A binder for this Peptidase A2 domain-containing protein from the Microgenomates group faces a mixed chemical problem. The site combines hydrophobic side chains and proline-rich loops with charges of both signs, so a partner must cover greasy surface without stranding polar groups. All structures here are modeled, and every effect on binding is a prediction, not a measurement.

Target sequence: MKPIQLASPIKVWYKPLPRFPRISWPIIDIRLSHGNRSLPQPVLALVDSGASFSILHVEVAKFLGFDLKKLGKPQPIGISVSGSYRTWILPEPITVNIYGFSFEFNFSVIDNPGLIWPCILGEDSIFQAAKLDFQRFKGYFEIRFRQDRN

Starting binder, a 74-residue helical miniprotein: ETPYDKALRLAALYYLMDERGKEISFEEFEKLYRKAALEAGVPPEEIDRALDELKKGFKDKVKKVADEIERRSQ

Co-folded model of the target and the binder:
């Protein structure tokens, strides 16, 4: 029986945003690509255990080559950190690089015109790929990516 | 929606994340736009003209688009 194997811990400090300095967020830098398109620099991703589905900003999805007019019917209304919005599942997974680890994650887009997060990583993505240890009172969390890919 | 518009809105999103060095320089924008525009079949001459026209006012244009995105978030 093969045990679960975890990479060495990565410590990540909670970070304030300039326009919201009183709140520190669990955010990480990620690189995104789909097909032969890659974002030119890392984007911020919110790590959100309250998100059942991971979300990609519509402008990011468009740049990565998705035709949003072809997404079909929306999913039932879901609850997110931004409230209740309609969502559409993207038809293909997206390559996500996090601290040098590479994953294929599925994303949805939402019809929230005020969304400022390029990416929200929820329970269907990063929480499936890693053990997360949130130590908010110490100001950081730790990520240990799974290495039991077999 | 054109490759130009998509690239410009993406640059605006980077601008909004914070001012801690995530902004897209014009040189990075040029690479981003050129790749997407060529894939979409935009003639290279048209790409060059659009970049020449944008270069002088790039930062102001990005900020204007970013301000619109932020205004909608309220």
């Amino acid at each position: 029986m093969k045990p679960i194997q975890l990479a060495s811990p990565i410590k990540v400090w909670y970070k304030p945003l300039p326009r919201f300095p009183r709140i520190s967020w669990p955010i990480i830098d990620i690189r995104l690509s789909h097909g032969n398109r890659s974002l030119p620099q890392p984007v911020l991703a919110l790590v959100d255990s309250g998100a059942s589905f991971s979300i990609l900003h519509v402008e990011v999805a468009k740049f990565l080559g998705f035709d949003l007019k072809k997404l079909g019917k929306p999913q039932p209304i879901g609850i997110s950190v931004s409230g209740s919005y309609r969502t559409w599942i993207l038809p293909e997974p997206i390559t996500v690089n996090i601290y040098g680890f590479s994953f294929e994650f599925n994303f949805s887009v939402i019809d929230n015109p005020g969304l400022i997060w390029p990416c929200i990583l929820g329970e269907d993505s990063i929480f499936q790929a890693a053990k997360l240890d949130f130590q908010r009172f110490k100001g950081y969390f730790e990520i240990r990516f799974r290495q039991d890919r077999n | 929606e054109t490759p130009y518009d998509k690239a410009l809105r993406l640059a605006a999103l980077y601008y909004l994340m914070d001012e801690r060095g995530k902004e897209i320089s014009f040189e990075e924008f040029e690479k981003l736009y050129r790749k997407a525009a060529l894939e979409a079949g935009v003639p290279p001459e048209e790409i060059d003209r659009a970049l020449d026209e944008l270069k002088k006012g790039f930062k102001d244009k990005v900020k204007k688009v970013a301000d619109e995105i932020e205004r909608r978030s309220q």

Each trial changes the parent, meaning the best binder so far, and is compared with it.

Trial 1. A binder must be at least as good as the parent. Does the K6F, L10F, D18F variant clear that bar?

Prediction: No, it falls short. In the parent's first helix, K6 lies against target K62 and L10 against target L39 and F63, while loop residue D18 grazes target P18. Three added rings may crowd this face, but the variant has no reliable pose to confirm that.

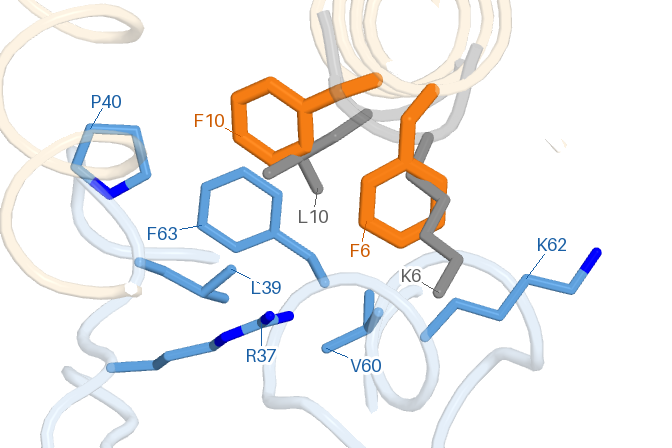
L10F and K6F near target L39, K62 and F63, with old side chains gray, new ones orange and target residues blue. Here and below, any dashes link polar atoms that lie close in one sampled model; some don't hold up in repeat predictions, and the text doesn't count them.

Trial 2. What do M17T, G21F and R72A do to the strength of the complex?

Prediction: They strengthen it greatly, and this becomes the parent. The shorter T17 keeps methionine's contact with target P118 and trades target L44 for L17. F21 lays a ring on target Q41, which glycine hardly reached, and A72 settles on target P113. Binder D18 now covers target L44, and binder R20 takes over from K22 in the salt bridge to target D29. A closer fit is plausible, though no single change can be credited.

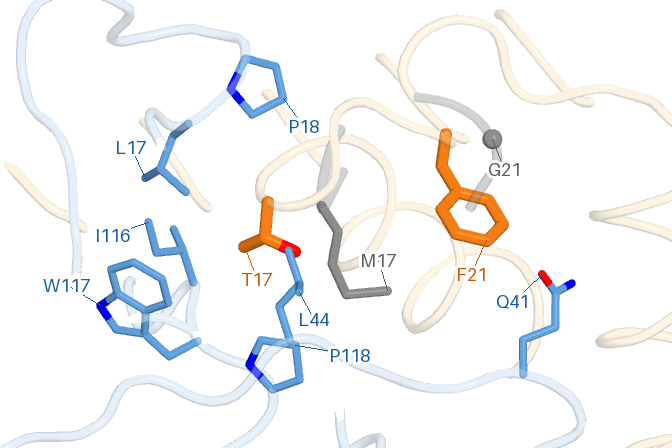
M17T and G21F among target L17, Q41, L44 and P118.

Trial 3. Is the P3L, E30R, Y33W variant worse at binding than the parent?

Prediction: Yes, much worse. None of the three original residues touches the target consistently, and the variant cannot be placed with confidence, so contacts offer no explanation.

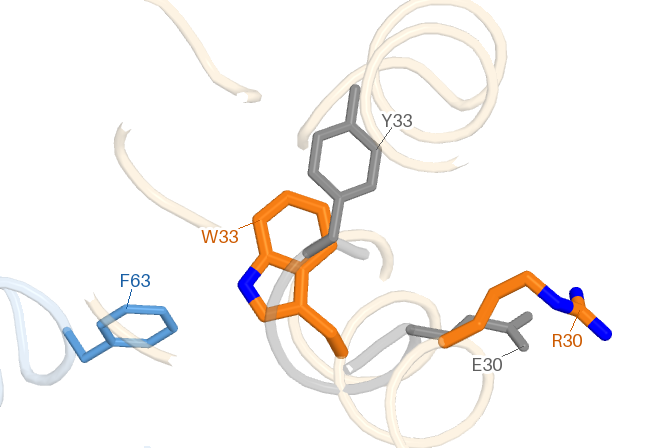
Y33W and E30R with target F63, the variant overlaid on the parent's pose.

Trial 4. Do P3L, L32E and Y33W strengthen or weaken the complex?

Prediction: They weaken it sharply. L3 makes no lasting contact. On the third helix, W33 reaches target F63, and E32 keeps leucine's contact with target P40 while adding Q41. However, binder K35 loses target F63 and a hydrogen bond to the target S38 backbone. These mixed shifts leave the cause unclear.

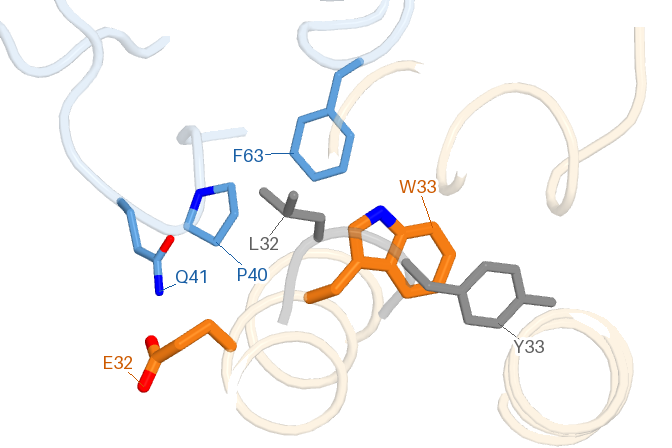
L32E and Y33W by target P40, Q41 and F63, the old binder overlaid on the new pose.

Trial 5. Should the combination L32E, Y33W and A37L be avoided?

Prediction: Yes, binding drops steeply. E32 stays on target P40, W33 gains target P40 and F63, and L37 just brushes F63. Elsewhere, binder R9 loses its salt bridge to target E59 and binder F21 leaves target Q41, which may outweigh the new packing.

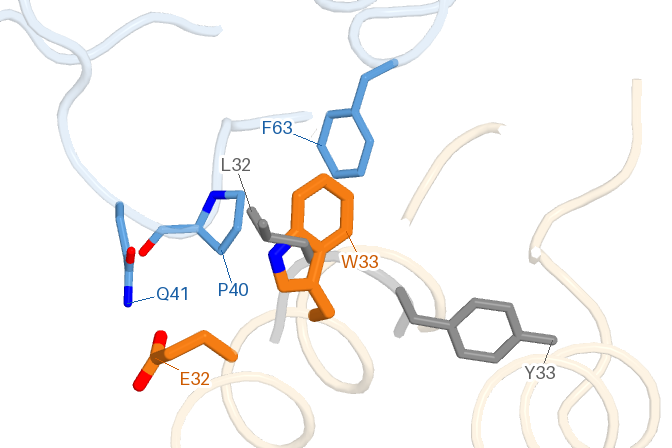
L32E and Y33W beside target P40 and F63, with the old binder superposed on the new pose.

Trial 6. Does the P3L, Y33W, A37L variant meet the parent's standard?

Prediction: Yes, and surpasses it, so all three changes carry forward. L3 still has no steady partner. Where tyrosine made no stable contact, W33 covers target L39, P40 and F63 and hydrogen-bonds to target Q41. L37 also meets target F63, which alanine did not. Tryptophan's broad ring and NH donor seem suited to this hydrophobic patch with a polar edge, but its three earlier appearances suggest that it depends on its neighbors.

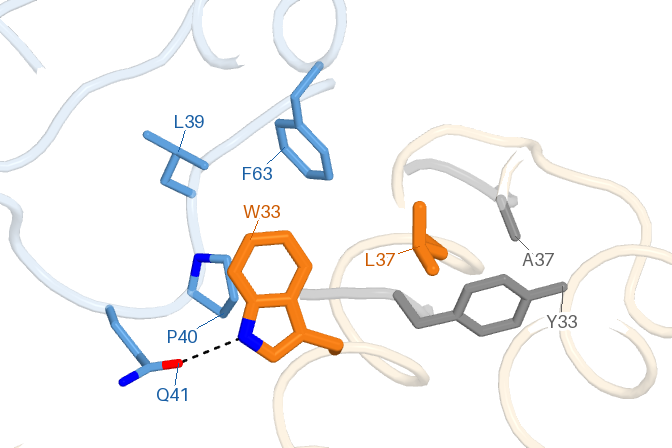
Y33W and A37L with target L39, P40, Q41 and F63, the old binder laid over the new pose.

Trial 7. What do L13S, T17M and W33L do to the strength of the complex?

Prediction: They weaken it severely, leaving no dependable pose. In the parent, L13 rests on target H57 and I116, and T17 on target L17 and P118. Serine offers little hydrophobic surface, and leucine cannot supply W33's hydrogen bond to target Q41, so shrinking both side chains may cost two anchors.

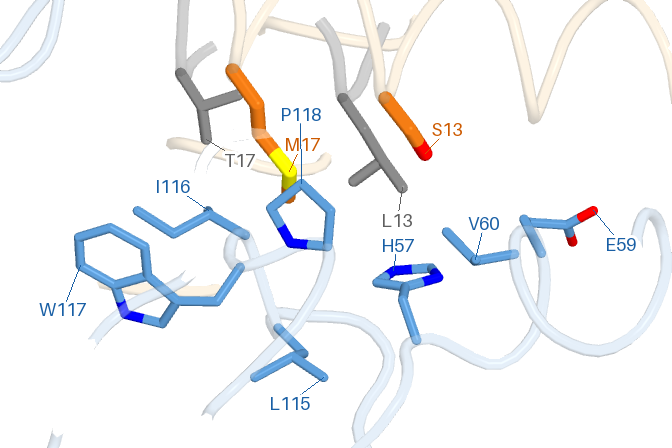
T17M and L13S near target H57, I116 and P118, the variant placed on the parent's pose.

Trial 8. Is the E1K, L32K, E70D variant a poorer binder than the parent?

Prediction: Yes, it is poorer. Reversing the charge at position 1 removes a salt bridge to target K62, along with an unfavorable approach to target E59. K32 keeps target Q41 but loses P40. The shorter D70 still pairs with target R19 but leaves target F20. Lost packing may contribute.

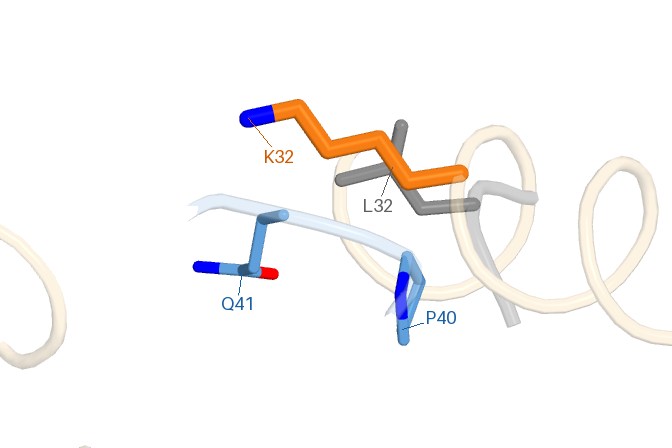
L32K beside target P40 and Q41.

Trial 9. Do L10M, R20H and F29L strengthen or weaken the complex?

Prediction: They weaken it considerably. M10 keeps leucine's contacts with target E59 and V60 but misses F63. Histidine, shorter than arginine and mostly neutral, gives up the salt bridge from position 20 to target D29. L29 loses only a glancing touch on target Q41, making the first two losses the likelier causes.

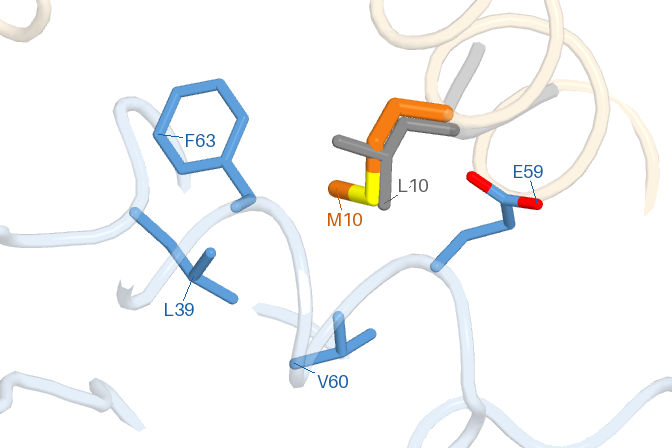
L10M among target L39, E59, V60 and F63.

Trial 10. Should K6E, D18E and R20M be avoided as a set?

Prediction: Yes, binding falls a long way. Position 6 only skims target E59 and K62 with either charge. E18 leaves target L44 and sits near target D29, just as M20 abandons the salt bridge to that residue. Two acids facing each other without the arginine probably repel.

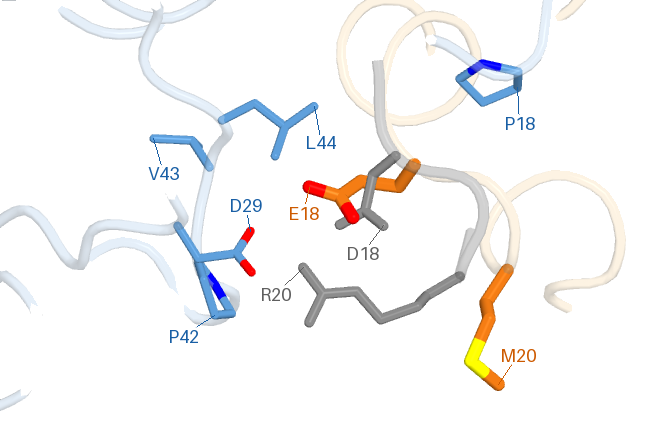
D18E and R20M near target D29 and L44.

Trial 11. Does the E1M, D67E, A72R variant at least match the parent?

Prediction: No, it falls far short. M1 forfeits the salt bridge to target K62, and binder W33 slips off target L39. On the last helix, E67 preserves the pairing with target R19, and R72 still touches target P113. These modest differences do not readily explain so large a drop.

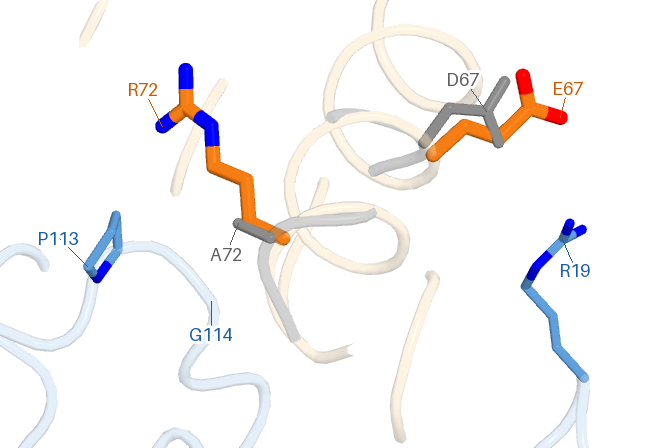
A72R and D67E with target R19, P113 and G114.

Trial 12. How do R9W, D18N and A72Y affect the strength of the complex?

Prediction: They weaken it greatly, and no convincing pose emerges. Tryptophan cannot replace R9's salt bridge to target E59, a plausible cost. The effects of neutralizing D18 beside target L44 and enlarging A72 against target P113 cannot be separated from it.

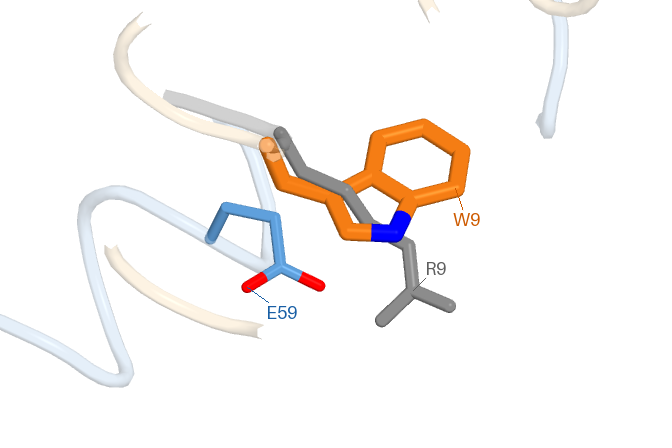
R9W next to target E59.

Trial 13. Is the L16I, F21P, E70W variant worse at binding than the parent?

Prediction: Yes, by a wide margin. I16 touches target I116 as leucine did. P21 loses a light contact with target Q41 and may distort the second helix. W70 spreads over target R19, F20 and I116 but sacrifices glutamate's salt bridge to R19, so its extra surface does not rescue this combination.

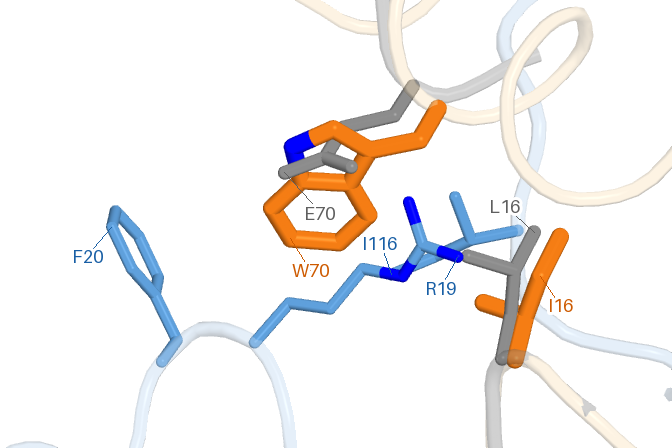
E70W and L16I by target R19, F20 and I116.

Trial 14. Do R9A, L13Y and D18E strengthen or weaken the complex?

Prediction: They weaken it drastically, with no trustworthy pose. Alanine removes the charge that pairs with target E59. Tyrosine may be too bulky for L13's place between target H57 and I116, and E18 lengthens an acid that rested on target L44.

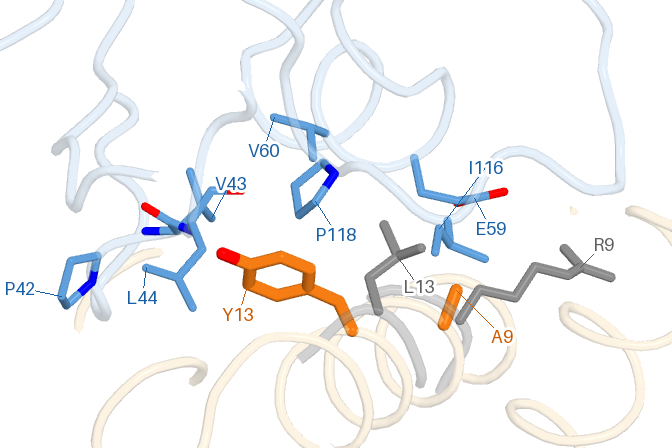
L13Y and R9A near target E59, I116 and P118, the variant superposed on the parent's pose.

Trial 15. Should the combination Y4F, E23K and L32E be avoided?

Prediction: No, it boosts binding and becomes the parent. Positions 4 and 23 have no steady target contact before or after, and E32 keeps target P40 while releasing Q41. Binder L3 now packs against target R37 and F63, although binder E1 loses its bridge to target K62. A reseated first helix may help, but the cause is uncertain. L32E also appeared in two losing variants, so its value may depend on context.

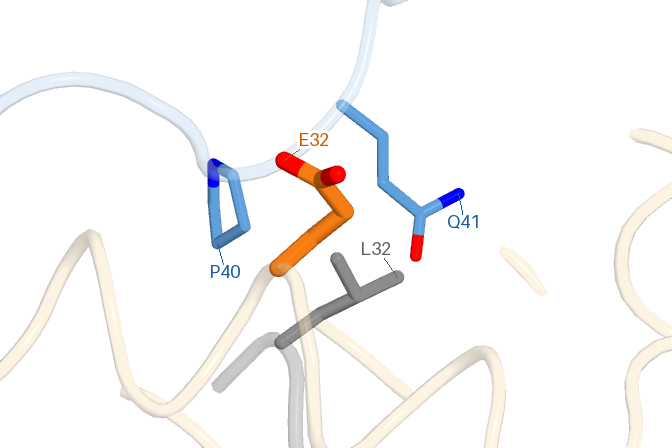
L32E alongside target P40 and Q41.

Trial 16. Does the E1D, K6N, A40L variant clear the bar set by the parent?

Prediction: No, it falls well below it. D1 loses a faint contact with target K62. N6 hydrogen-bonds to target E59 instead of lying on target F63. L40 packs on target R37, whereas alanine made a backbone hydrogen bond to target N36. The pose shifts, pulling binder L3 off target R37 and F63 and binder L10 off target L39. The new bonds apparently cannot repay that packing.

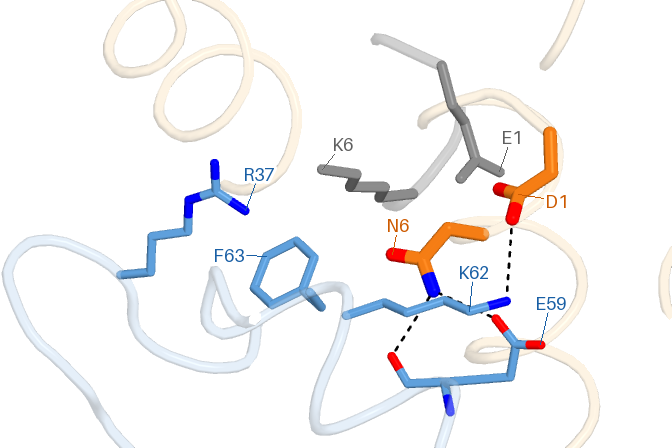
K6N and E1D with target R37, E59, K62 and F63.

Trial 17. What do L10Y, I24V and E32Q do to the strength of the complex?

Prediction: They weaken it greatly, and the pose becomes uncertain. In the parent, I24 only grazes target Q41, and E32 touches target P40, which the similarly sized glutamine might also do. The likelier problem is a hydroxyl-bearing ring in L10's hydrophobic seat among target L39, V60 and F63.

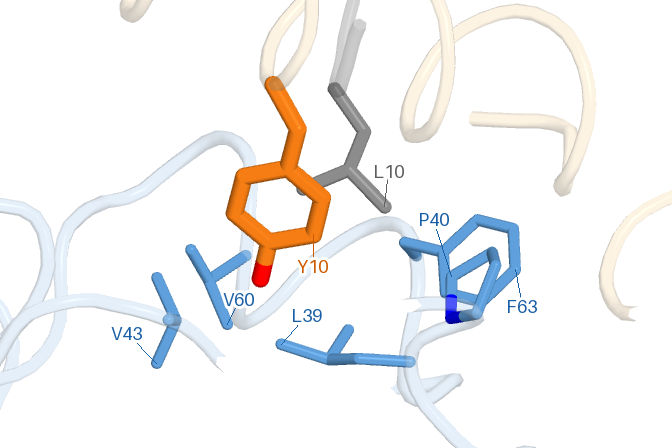
L10Y among target L39, V60 and F63, the variant laid over the parent's pose.

Trial 18. Is the L10Y, L13F, D18V variant worse at binding than the parent?

Prediction: Yes, far worse, without a credible pose. Rings replace both L10, seated against target L39, V60 and F63, and L13, seated against target H57 and P118. V18 removes an acid that lies on target L44 near D29, but any relief from repulsion may be overwhelmed by crowding.

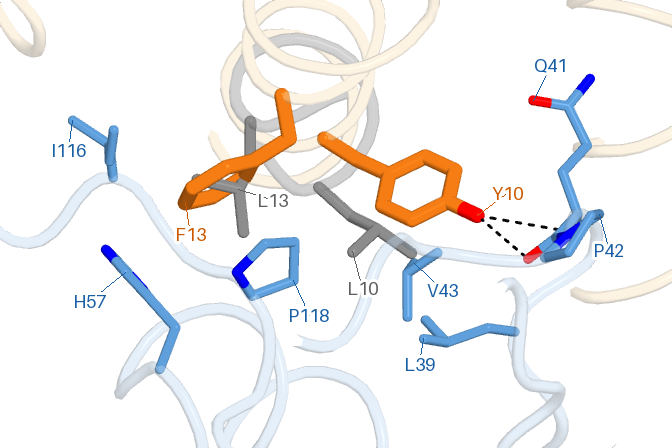
L10Y and L13F near target L39, H57 and P118.

The best design comes from trial 15 and carries P3L, Y4F, M17T, G21F, E23K, L32E, Y33W, A37L and R72A. It has a confidently modeled interface and is predicted to bind far better than the starting binder.

Final sequence: ETLFDKALRLAALYYLTDERFKKISFEEFEKEWRKALLEAGVPPEEIDRALDELKKGFKDKVKKVADEIERASQ

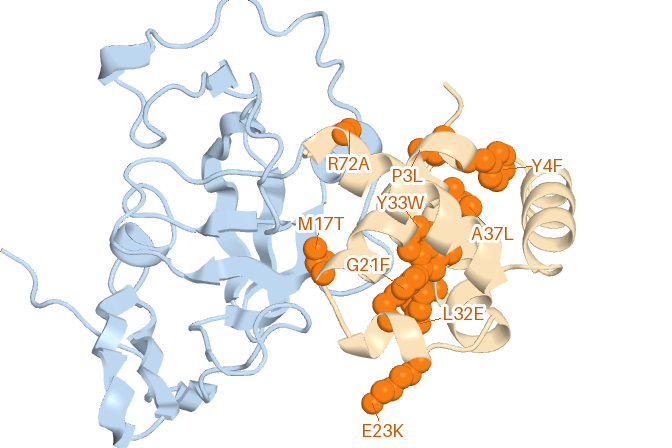
The whole final complex, with the target pale blue, the binder pale orange and side chains that differ from the start as orange spheres.

What does this target want? Because changes come in groups, each preference is an inference. The predictions favor a first helix with leucine at position 10 against target L39, V60 and F63, and leucine at 13 against target H57 and P118. Binder L3, K6 and A7 add cover for target F63, and a compact T17 meets target P118. Around target P40 and Q41, they favor aromatic residues: binder Y14, F21 and W33, with Y14 and W33 also forming hydrogen bonds.

At the edges, the predictions favor complementary charges: binder R9 with target E59, binder R20 with target D29, and binder E70 with target R19. They also favor keeping binder D18 on target L44, since every variant replacing it fares worse. They argue against rings at positions 10 and 13, against removing those three salt bridges, and against gaining polar contacts at the expense of hydrophobic packing.